# Nanobody substitutions against a Haloferax guanylyltransferase

The target was a probable molybdenum cofactor guanylyltransferase from Haloferax. Its site comprised a strand, adjoining loops and flanking helices, with acidic residues around a hydrophobic centre.

Target sequence: MTRVAGVVLAGGRSRRFGETDKALARLDGVPLVRRTAGRVMQATDELVLNCRRDQATALEDACADLDPTLALDIDPDTGPLGGIWTGLAATDAPLSAVVACDMPFVDPTLLEFLVAEADETGADVVVPRVEDGWFQTTQAVYRTASVSMAAEEVLDSGGGRILDAFESLDVRTVGAEVLDRFDPRTFENVNTQGELDAAEAEVRRRNTEMEWE

Starting nanobody: DVQLVESGGGLVQPGGSLRLSCAASGFTRRLYALGWFRQAPGKEREFIGAIGRFFGLTYYAVSEKGRFTISRDNSKNTLYLQMNSLRPEDTAVYYCAAFNVIIKRRGSYGFDYWGQGTLVTVSS

In silico complex, binder last:
């Protein structure tokens, strides 16, 4: 079985929660990062948390039961590509499932599907592409070594876009017709208090459904 | 093959200044990120700061803000730590490290290469 790292991106600043760290905002009493990481770990063999240095202790504590490896950003403000590269550099797993920490409904069965596609095709990237045409680059499976090298080259040239790294890679997309098989909320971000409240209601709704089954 | 050699340590009075150097050699690729750590007797290694790989920006531990300055001379492949307003609690072995990424796991830092360290003693 191909070993897969779960790489959770937690290094962004939470401007929509004021200066409060979004990764540590509580959804029904549980930090967002812990909810997302817990679901990612259902589909992966190890946890890497990409974060800023000033978050390290708090995130380590929040996810302690998952035995995380923290991958600390050295160059600030490198954007999402810098965080992806930092996380990929922290693991020797052949494949990495990369997920933004603000996606608490990430579907582990989708991640398993993306891993299987990467294994079957040999692709460097397996990335969902939703109906509006956007790549879900922060919920995707990456071939750790090749994507790490491509990302490094983009960052070395002063760039910061993961799509620029795709130009040198074998990229397979997963379209809406396949994505309809999975949790419709899998790509939902939680960026505002209102979205957090709605996500909390959904978590409670799902808990009630499991009790009746 | 890869070597990091620190120098410039020694005895200094409180309030004094000291500049540490780290000579890096044996790298077969572009330079890694370079950083400074210290370890006081009986304590865990403590991050001081680092210069990043891609944009050359510096990070500092919040507690060392304003007193320490990290700089890098790529032509000599040398990292510097300028320490001002030194205090007795700055007494430690100072290490240069090279790393692709800073890893922290179970409270401990992991790095690709370490120097041997240079002792700084701040005492009257």
């Amino acid at each position: 079985m191909t070993r897969v790292a779960g790489v959770v991106l937690a290094g962004g600043r939470s401007r929509r929660f004021g200066e409060t760290d979004k990764a540590l905002a509580r959804l029904d009493g549980v930090p967002l990062v812990r909810r997302t990481a817990g679901r990612v770990m259902q589909a992966t063999d190890e946890l890497v948390l990409n974060c800023r240095r000033d978050q390290a202790t708090a995130l380590e504590d929040a996810c302690a039961d998952l035995d995380p490896t923290l991958a600390l950003d050295i160059d600030p403000d490198t954007g999402p590509l810098g965080g992806i590269w930092t996380g990929l550099a922290a693991t020797d797993a052949p494949l990495s499932a990369v997920v933004a920490c603000d996606m608490p409904f990430v579907d582990p069965t989708l991640l398993e599907f993306l891993v299987a596609e990467a294994d079957e095709t040999g692709a460097d990237v397996v990335v969902p592409r939703v109906e509006d045409g956007w790549f879900q680059t922060t919920q995707a499976v990456y071939r750790t070594a090749s994507v790490s090298m491509a990302a490094e080259e983009v960052l070395d040239s002063g760039g910061g876009r993961i799509l620029d790294a795709f130009e040198s890679l074998d990229v397979r997309t997963v379209g809406a017709e396949v994505l309809d098989r999975f949790d419709p909320r899998t790509f939902e971000n939680v960026n505002t208090q209102g979205e957090l409240d709605a996500a909390e209601a959904e978590v409670r709704r799902r808990n009630t459904e499991m009790e009746w089954e | 093959d890869v070597q990091l050699v620190e120098s410039g340590g020694g005895l200094v009075q409180p309030g004094g200044s000291l500049r540490l150097s780290c000579a890096a050699s044996g790298f077969t690729r572009r330079l890694y990120a370079l950083g400074w750590f210290r370890q006081a007797p009986g304590k865990e290694r403590e991050f001081i700061g680092a210069i990043g790989r891609f944009f050359g920006l510096t990070y500092y531990a919040v507690s060392e803000k304003g007193r320490f300055t990290i700089s890098r001379d790529n032509s000599k492949n040398t990292l510097y730590l300028q320490m001002n307003s030194l205090r007795p609690e700055d007494t430690a072995v100072y290490y240069c490290a090279a790393f692709n990424v800073i890893i922290k796991r179970r409270g401990s830092y992991g790095f690709d290469y370490w120097g041997q360290g240079t002792l700084v003693t701040v005492s009257s």

All structures and binding outcomes described here were computed rather than measured. Residues are numbered sequentially along each chain, not by an antibody scheme. Every variant was made by substitution in the best binder so far, the incumbent.

## Variant 1

Valine 101 to leucine altered a CDR3 residue lying against target Ala71, Thr86, Ala89 and Ala90. It yielded a binder predicted to grip less firmly than the incumbent. Leucine lost the Ala71 contact, suggesting that compact valine fitted this surface better.

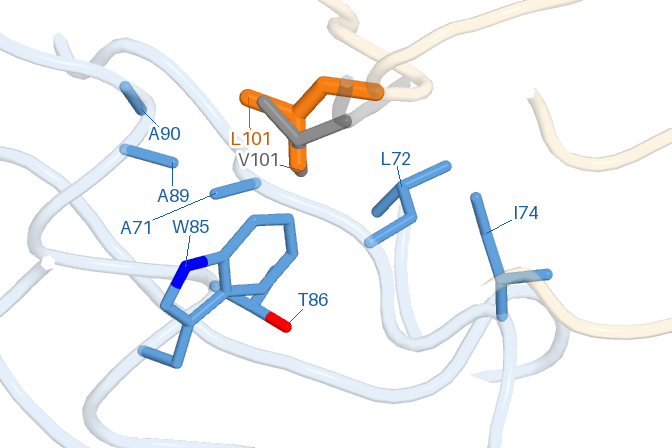
Valine 101 (gray) to leucine (orange), with target residues (blue) including Ala71, Thr86 and Ala90. These views use one predicted model apiece and draw its polar contacts as dashes; a bond that most other predictions lack is treated as absent in the text.

## Variant 2

Phenylalanine 54 to serine removed a CDR2 ring touching target Asp75, Trp85, Glu152, Leu155 and Asp156. Modelled in complex, the variant was seemingly a weaker binder. Serine made no lasting contact, so lost packing plausibly mattered in this background.

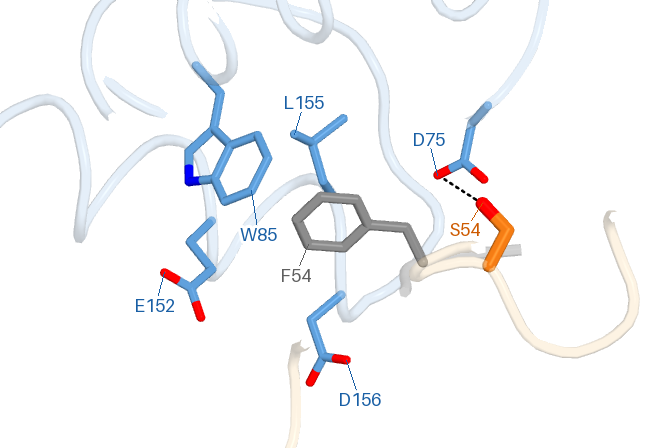
Phenylalanine 54 to serine, with target Asp75, Trp85 and Leu155.

## Variant 3

Isoleucine 102 to leucine changed a residue that touched target Leu72 and Ile74 and paired backbones with Leu72. The variant performed better in prediction and became the incumbent. Leucine kept these contacts, leaving the gain unexplained locally, although binder Arg53 acquired a salt bridge to target Asp156.

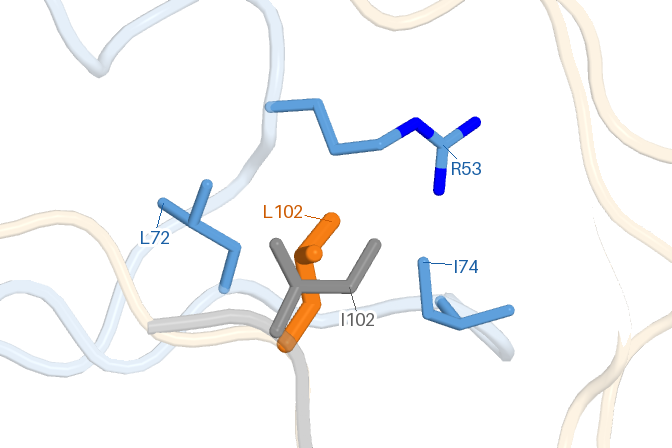
Isoleucine 102 to leucine, with target Arg53, Leu72 and Ile74.

## Variant 4

Phenylalanine 54 to tyrosine accompanied lysine 104 to glutamate. The ring's target partners had included Trp85, while the lysine backbone bonded to target Leu70. The pair appeared to impair modelled binding. Tyrosine hydrogen-bonded to target Asp156 but left Trp85, and glutamate approached the similarly charged target Glu60. Either could have been responsible.

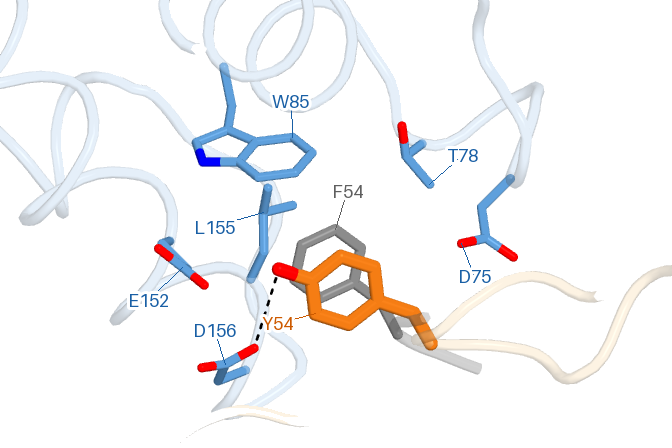
Phenylalanine 54 to tyrosine, with target Trp85, Leu155 and Asp156.

## Variant 5

Phenylalanine 54 to serine recurred, the ring now contacting target Asp75, Thr78, Trp85, Leu155 and Asp156. Predicted binding was essentially unchanged, and the incumbent stayed. Serine again found no stable partner, and the contacts did not explain why this was now tolerated.

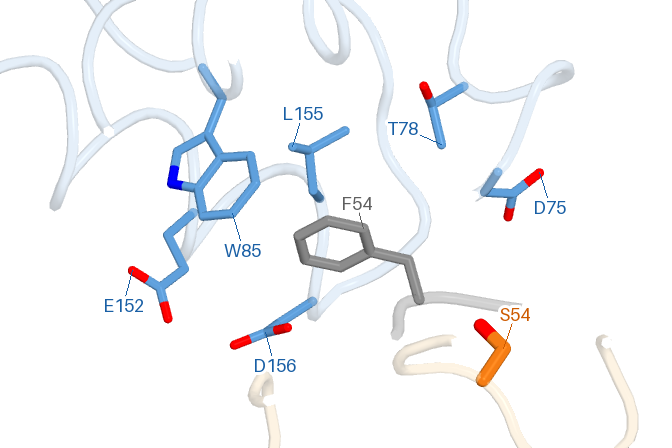
Phenylalanine 54 to serine, with target Asp75, Thr78 and Trp85.

## Variant 6

This variant combined glycine 52 to tyrosine, arginine 53 to tryptophan and leucine 102 to phenylalanine. On the target, glycine had grazed Ile74 and Asp75, arginine had bonded to Asp75, Glu152 and Asp156, and leucine had touched Leu72 and Ile74. The resulting binder was predicted to grip far less firmly.

Tyrosine reached target Ile74 and Trp85, and phenylalanine kept the backbone pairing, but tryptophan made no lasting contact. Binder Phe54 also lost target Asp75 and Trp85. Lost salt bridges and crowding probably contributed.

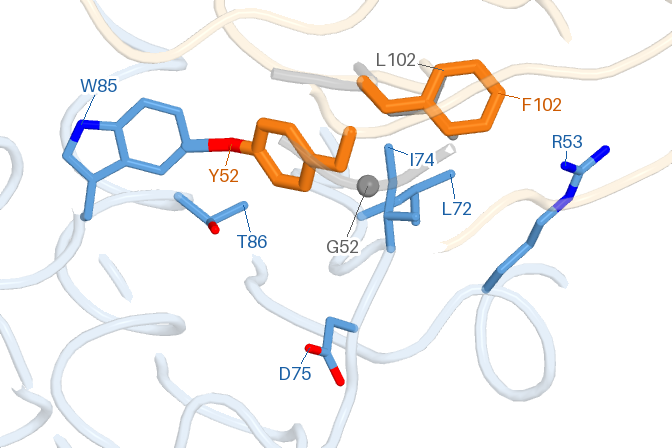
Leucine 102 to phenylalanine and glycine 52 to tyrosine, with target Leu72, Ile74 and Trp85.

## Variant 7

Asparagine 100 to arginine came with lysine 104 to arginine. Asparagine had rested on target Trp85, and lysine had paired backbones with target Leu70. In the model, the variant outperformed the incumbent and replaced it. Binder Arg100 formed a salt bridge with target Glu152, while binder Arg104 formed one with target Glu60 and reached the neighbouring Ala56 and Thr57. Charge pairing probably helped, though neither substitution was isolated.

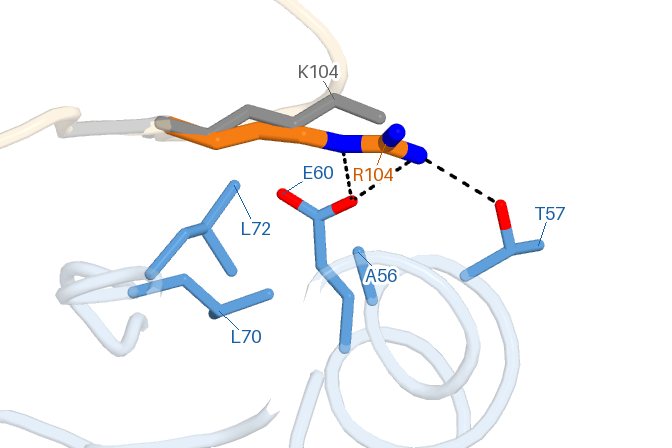
Lysine 104 to arginine, with target Ala56, Thr57 and Glu60.

## Variant 8

Leucine 57 to serine changed a CDR2 residue without persistent target contact. It appeared to have no effect on predicted binding and was not kept. Serine only brushed target Asp75, presumably too lightly to matter.

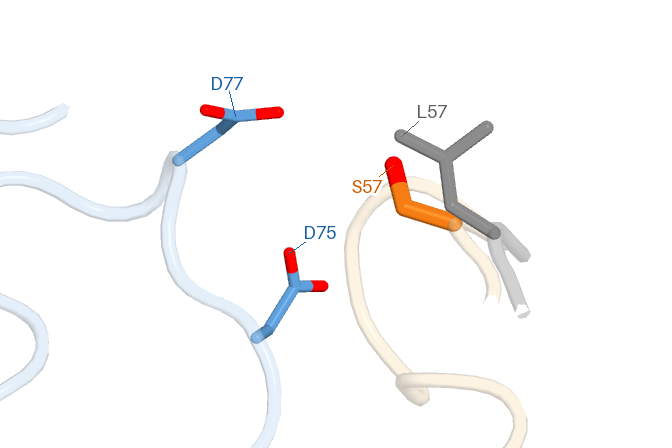
Leucine 57 to serine, with target Asp75 and Asp77.

## Variant 9

Glycine 52 to phenylalanine, phenylalanine 54 to methionine and arginine 104 to tryptophan came together. The old residues had lain near target Ile74, Trp85 and Glu60, respectively. The variant showed poorer computed binding. Each replacement made contacts, but tryptophan offered Glu60 only a hydrogen bond, and binder Arg53 lost target Asp75 and Glu152. New packing apparently failed to offset the lost salt bridges.

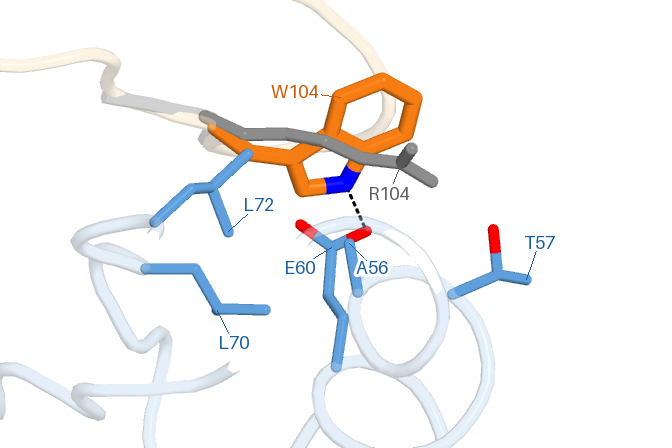
Arginine 104 to tryptophan, with target Ala56, Glu60 and Leu72.

## Variant 10

Leucine 31 to lysine, phenylalanine 99 to glycine and arginine 105 to lysine were combined. Leucine had lacked stable contacts, phenylalanine had touched target Ile74, and arginine had hydrogen-bonded to target Thr69. This yielded a binder expected to grip more firmly, and all three were retained.

Binder Lys105 added a salt bridge and hydrogen bond to target Asp67, binder Lys31 grazed target Glu152 and Asp156, and glycine lost the Ile74 contact. Better charge complementarity may explain the joint gain.

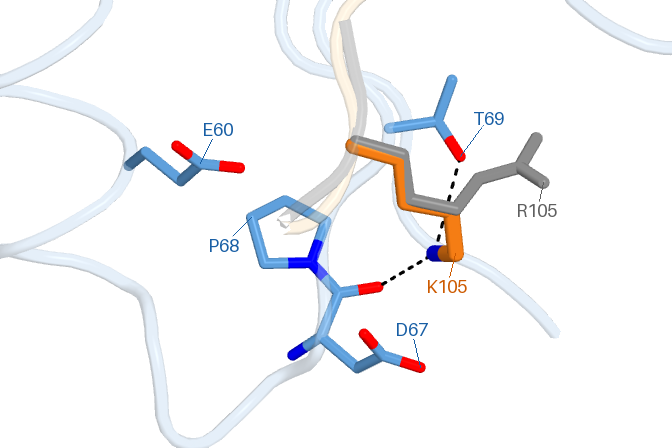
Arginine 105 to lysine, with target Asp67 and Thr69.

## Variant 11

Phenylalanine 54 to serine here removed a ring lying on target Asp75, Trp85 and Leu155. The modelled variant seemed no different as a binder and was set aside. Serine scarcely reached Asp75, suggesting that the remaining interface sufficed.

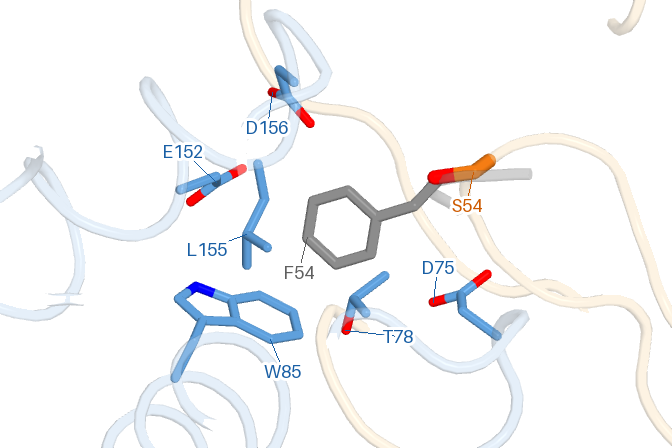
Phenylalanine 54 to serine, with target Asp75, Trp85 and Leu155.

## Variant 12

Arginine 53 to glutamate joined tyrosine 59 to histidine and arginine 104 to lysine. On the target, the first had formed salt bridges with Glu152 and Asp156, the second had touched Arg53, and the third had engaged Ala56, Thr57, Glu60 and Leu70. The variant was predicted to perform worse than the incumbent.

Lysine preserved the Glu60 bridge and histidine made only glancing contact. Glutamate lost both bridges, and binder Arg100 lost its own, making charge reversal the likeliest cause.

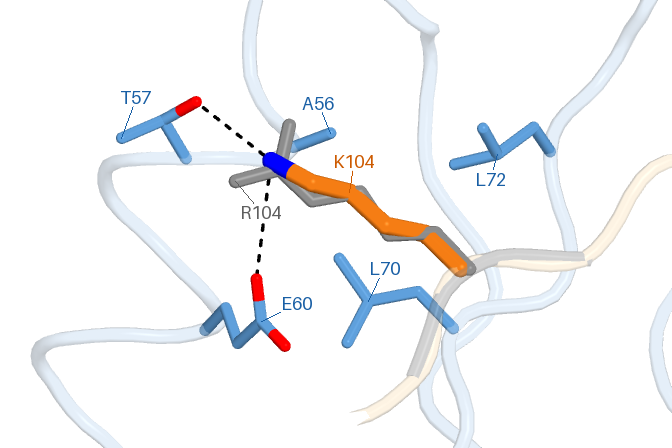
Arginine 104 to lysine, with target Thr57, Glu60 and Leu70.

## Variant 13

Leucine 57 to valine shortened a side chain now resting on target Pro76. It appeared not to affect computed binding, and the incumbent stayed. Valine kept that contact, and its backbone and that of binder Gly56 bonded to target Asp75, apparently without net benefit.

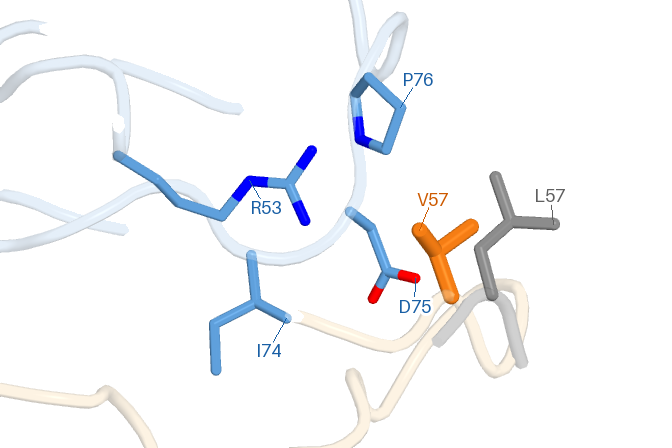
Leucine 57 to valine, with target Asp75 and Pro76.

## Variant 14

Leucine 57 to serine replaced the same neighbour of target Pro76. The variant showed better predicted binding and became the incumbent. It gained the backbone bonds seen with valine, but the serine side chain also hydrogen-bonded to target Asp75. That bond, absent in variants 8 and 13, plausibly made the difference.

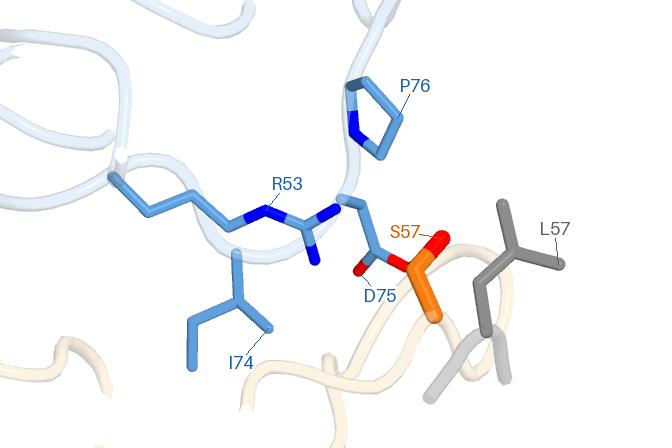
Leucine 57 to serine, with target Ile74, Asp75 and Pro76.

## Variant 15

Arginine 104 to proline replaced a residue that engaged target Ala56, Thr57 and Glu60 and paired backbones with Leu70. It yielded a binder predicted to grip far less firmly. Proline touched only target Leu72. Lacking both a charge and an amide hydrogen, it probably sacrificed the salt bridge and strand pairing together.

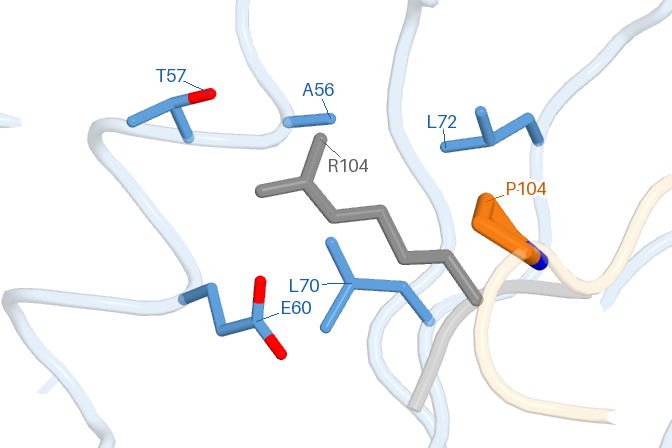
Arginine 104 to proline, with target Glu60, Leu70 and Leu72.

## Variant 16

Aspartate 112 to alanine altered a CDR3 residue with no regular target partner. In the modelled complex, binding seemed no different, and the substitution was dropped. Alanine also made no contact, consistent with a position outside the interface.

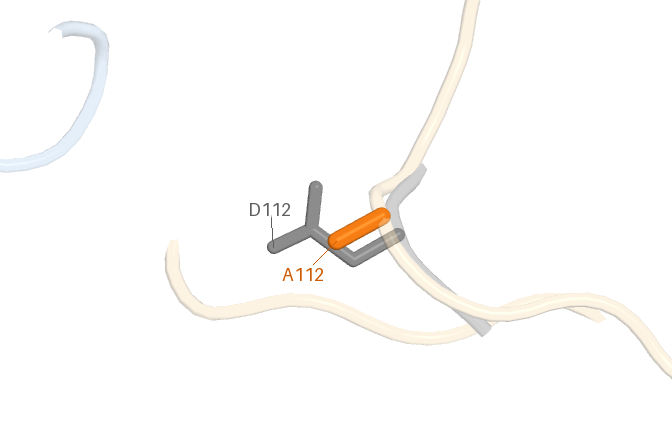
Aspartate 112 to alanine, with no target residue near enough to draw.

## Variant 17

Phenylalanine 54 to serine again removed the ring from target Asp75, Trp85 and Leu155. In prediction, the variant performed on par with the incumbent, which remained. Serine preserved the backbone bond to Asp75, suggesting that the ring was dispensable here.

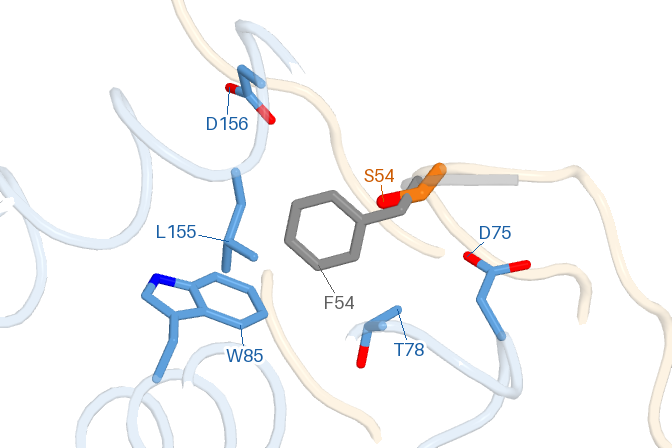
Phenylalanine 54 to serine, with target Asp75, Thr78 and Trp85.

## The final design and what the predictions favored

Variant 14 was best overall, with a confidently modelled interface and far better predicted binding than the start. Its new residues were Lys31, Ser57, Gly99, Arg100, Leu102, Arg104 and Lys105.

Final sequence: DVQLVESGGGLVQPGGSLRLSCAASGFTRRKYALGWFRQAPGKEREFIGAIGRFFGSTYYAVSEKGRFTISRDNSKNTLYLQMNSLRPEDTAVYYCAAGRVLIRKRGSYGFDYWGQGTLVTVSS

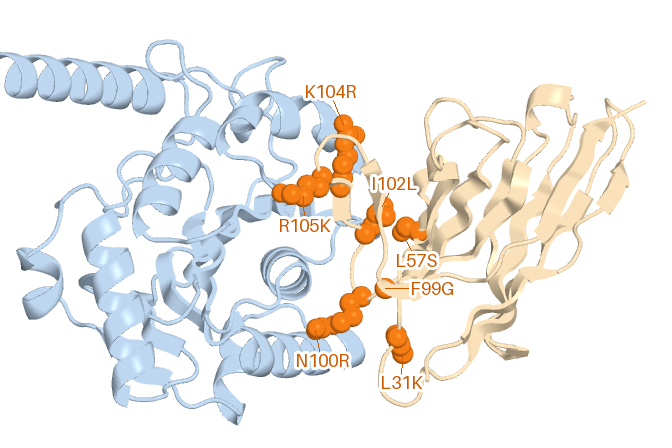
The final complex, with target pale blue, binder pale orange and substituted side chains as orange spheres.

The predictions favored a CDR3 whose backbone paired with target Leu72 and Leu70 through binder positions 102 and 104, with compact valine at 101 and leucine at 102. Around this centre they favored positive binder residues facing target acids: Arg104 at Glu60, Lys105 and Arg106 at Asp67, Arg100 at Glu152, and Arg53 at Glu152 and Asp156.

In CDR2, they favored backbone bonds from positions 53 to 57 converging on target Asp75, with serine at 57 once its hydroxyl could reach. Replacing the ring at binder position 54 with serine was costly only in the starting design. The predictions disfavored leucine at 101 and especially proline at 104, along with combinations placing glutamate or tryptophan at 53 or 104, or an aromatic ring at 52.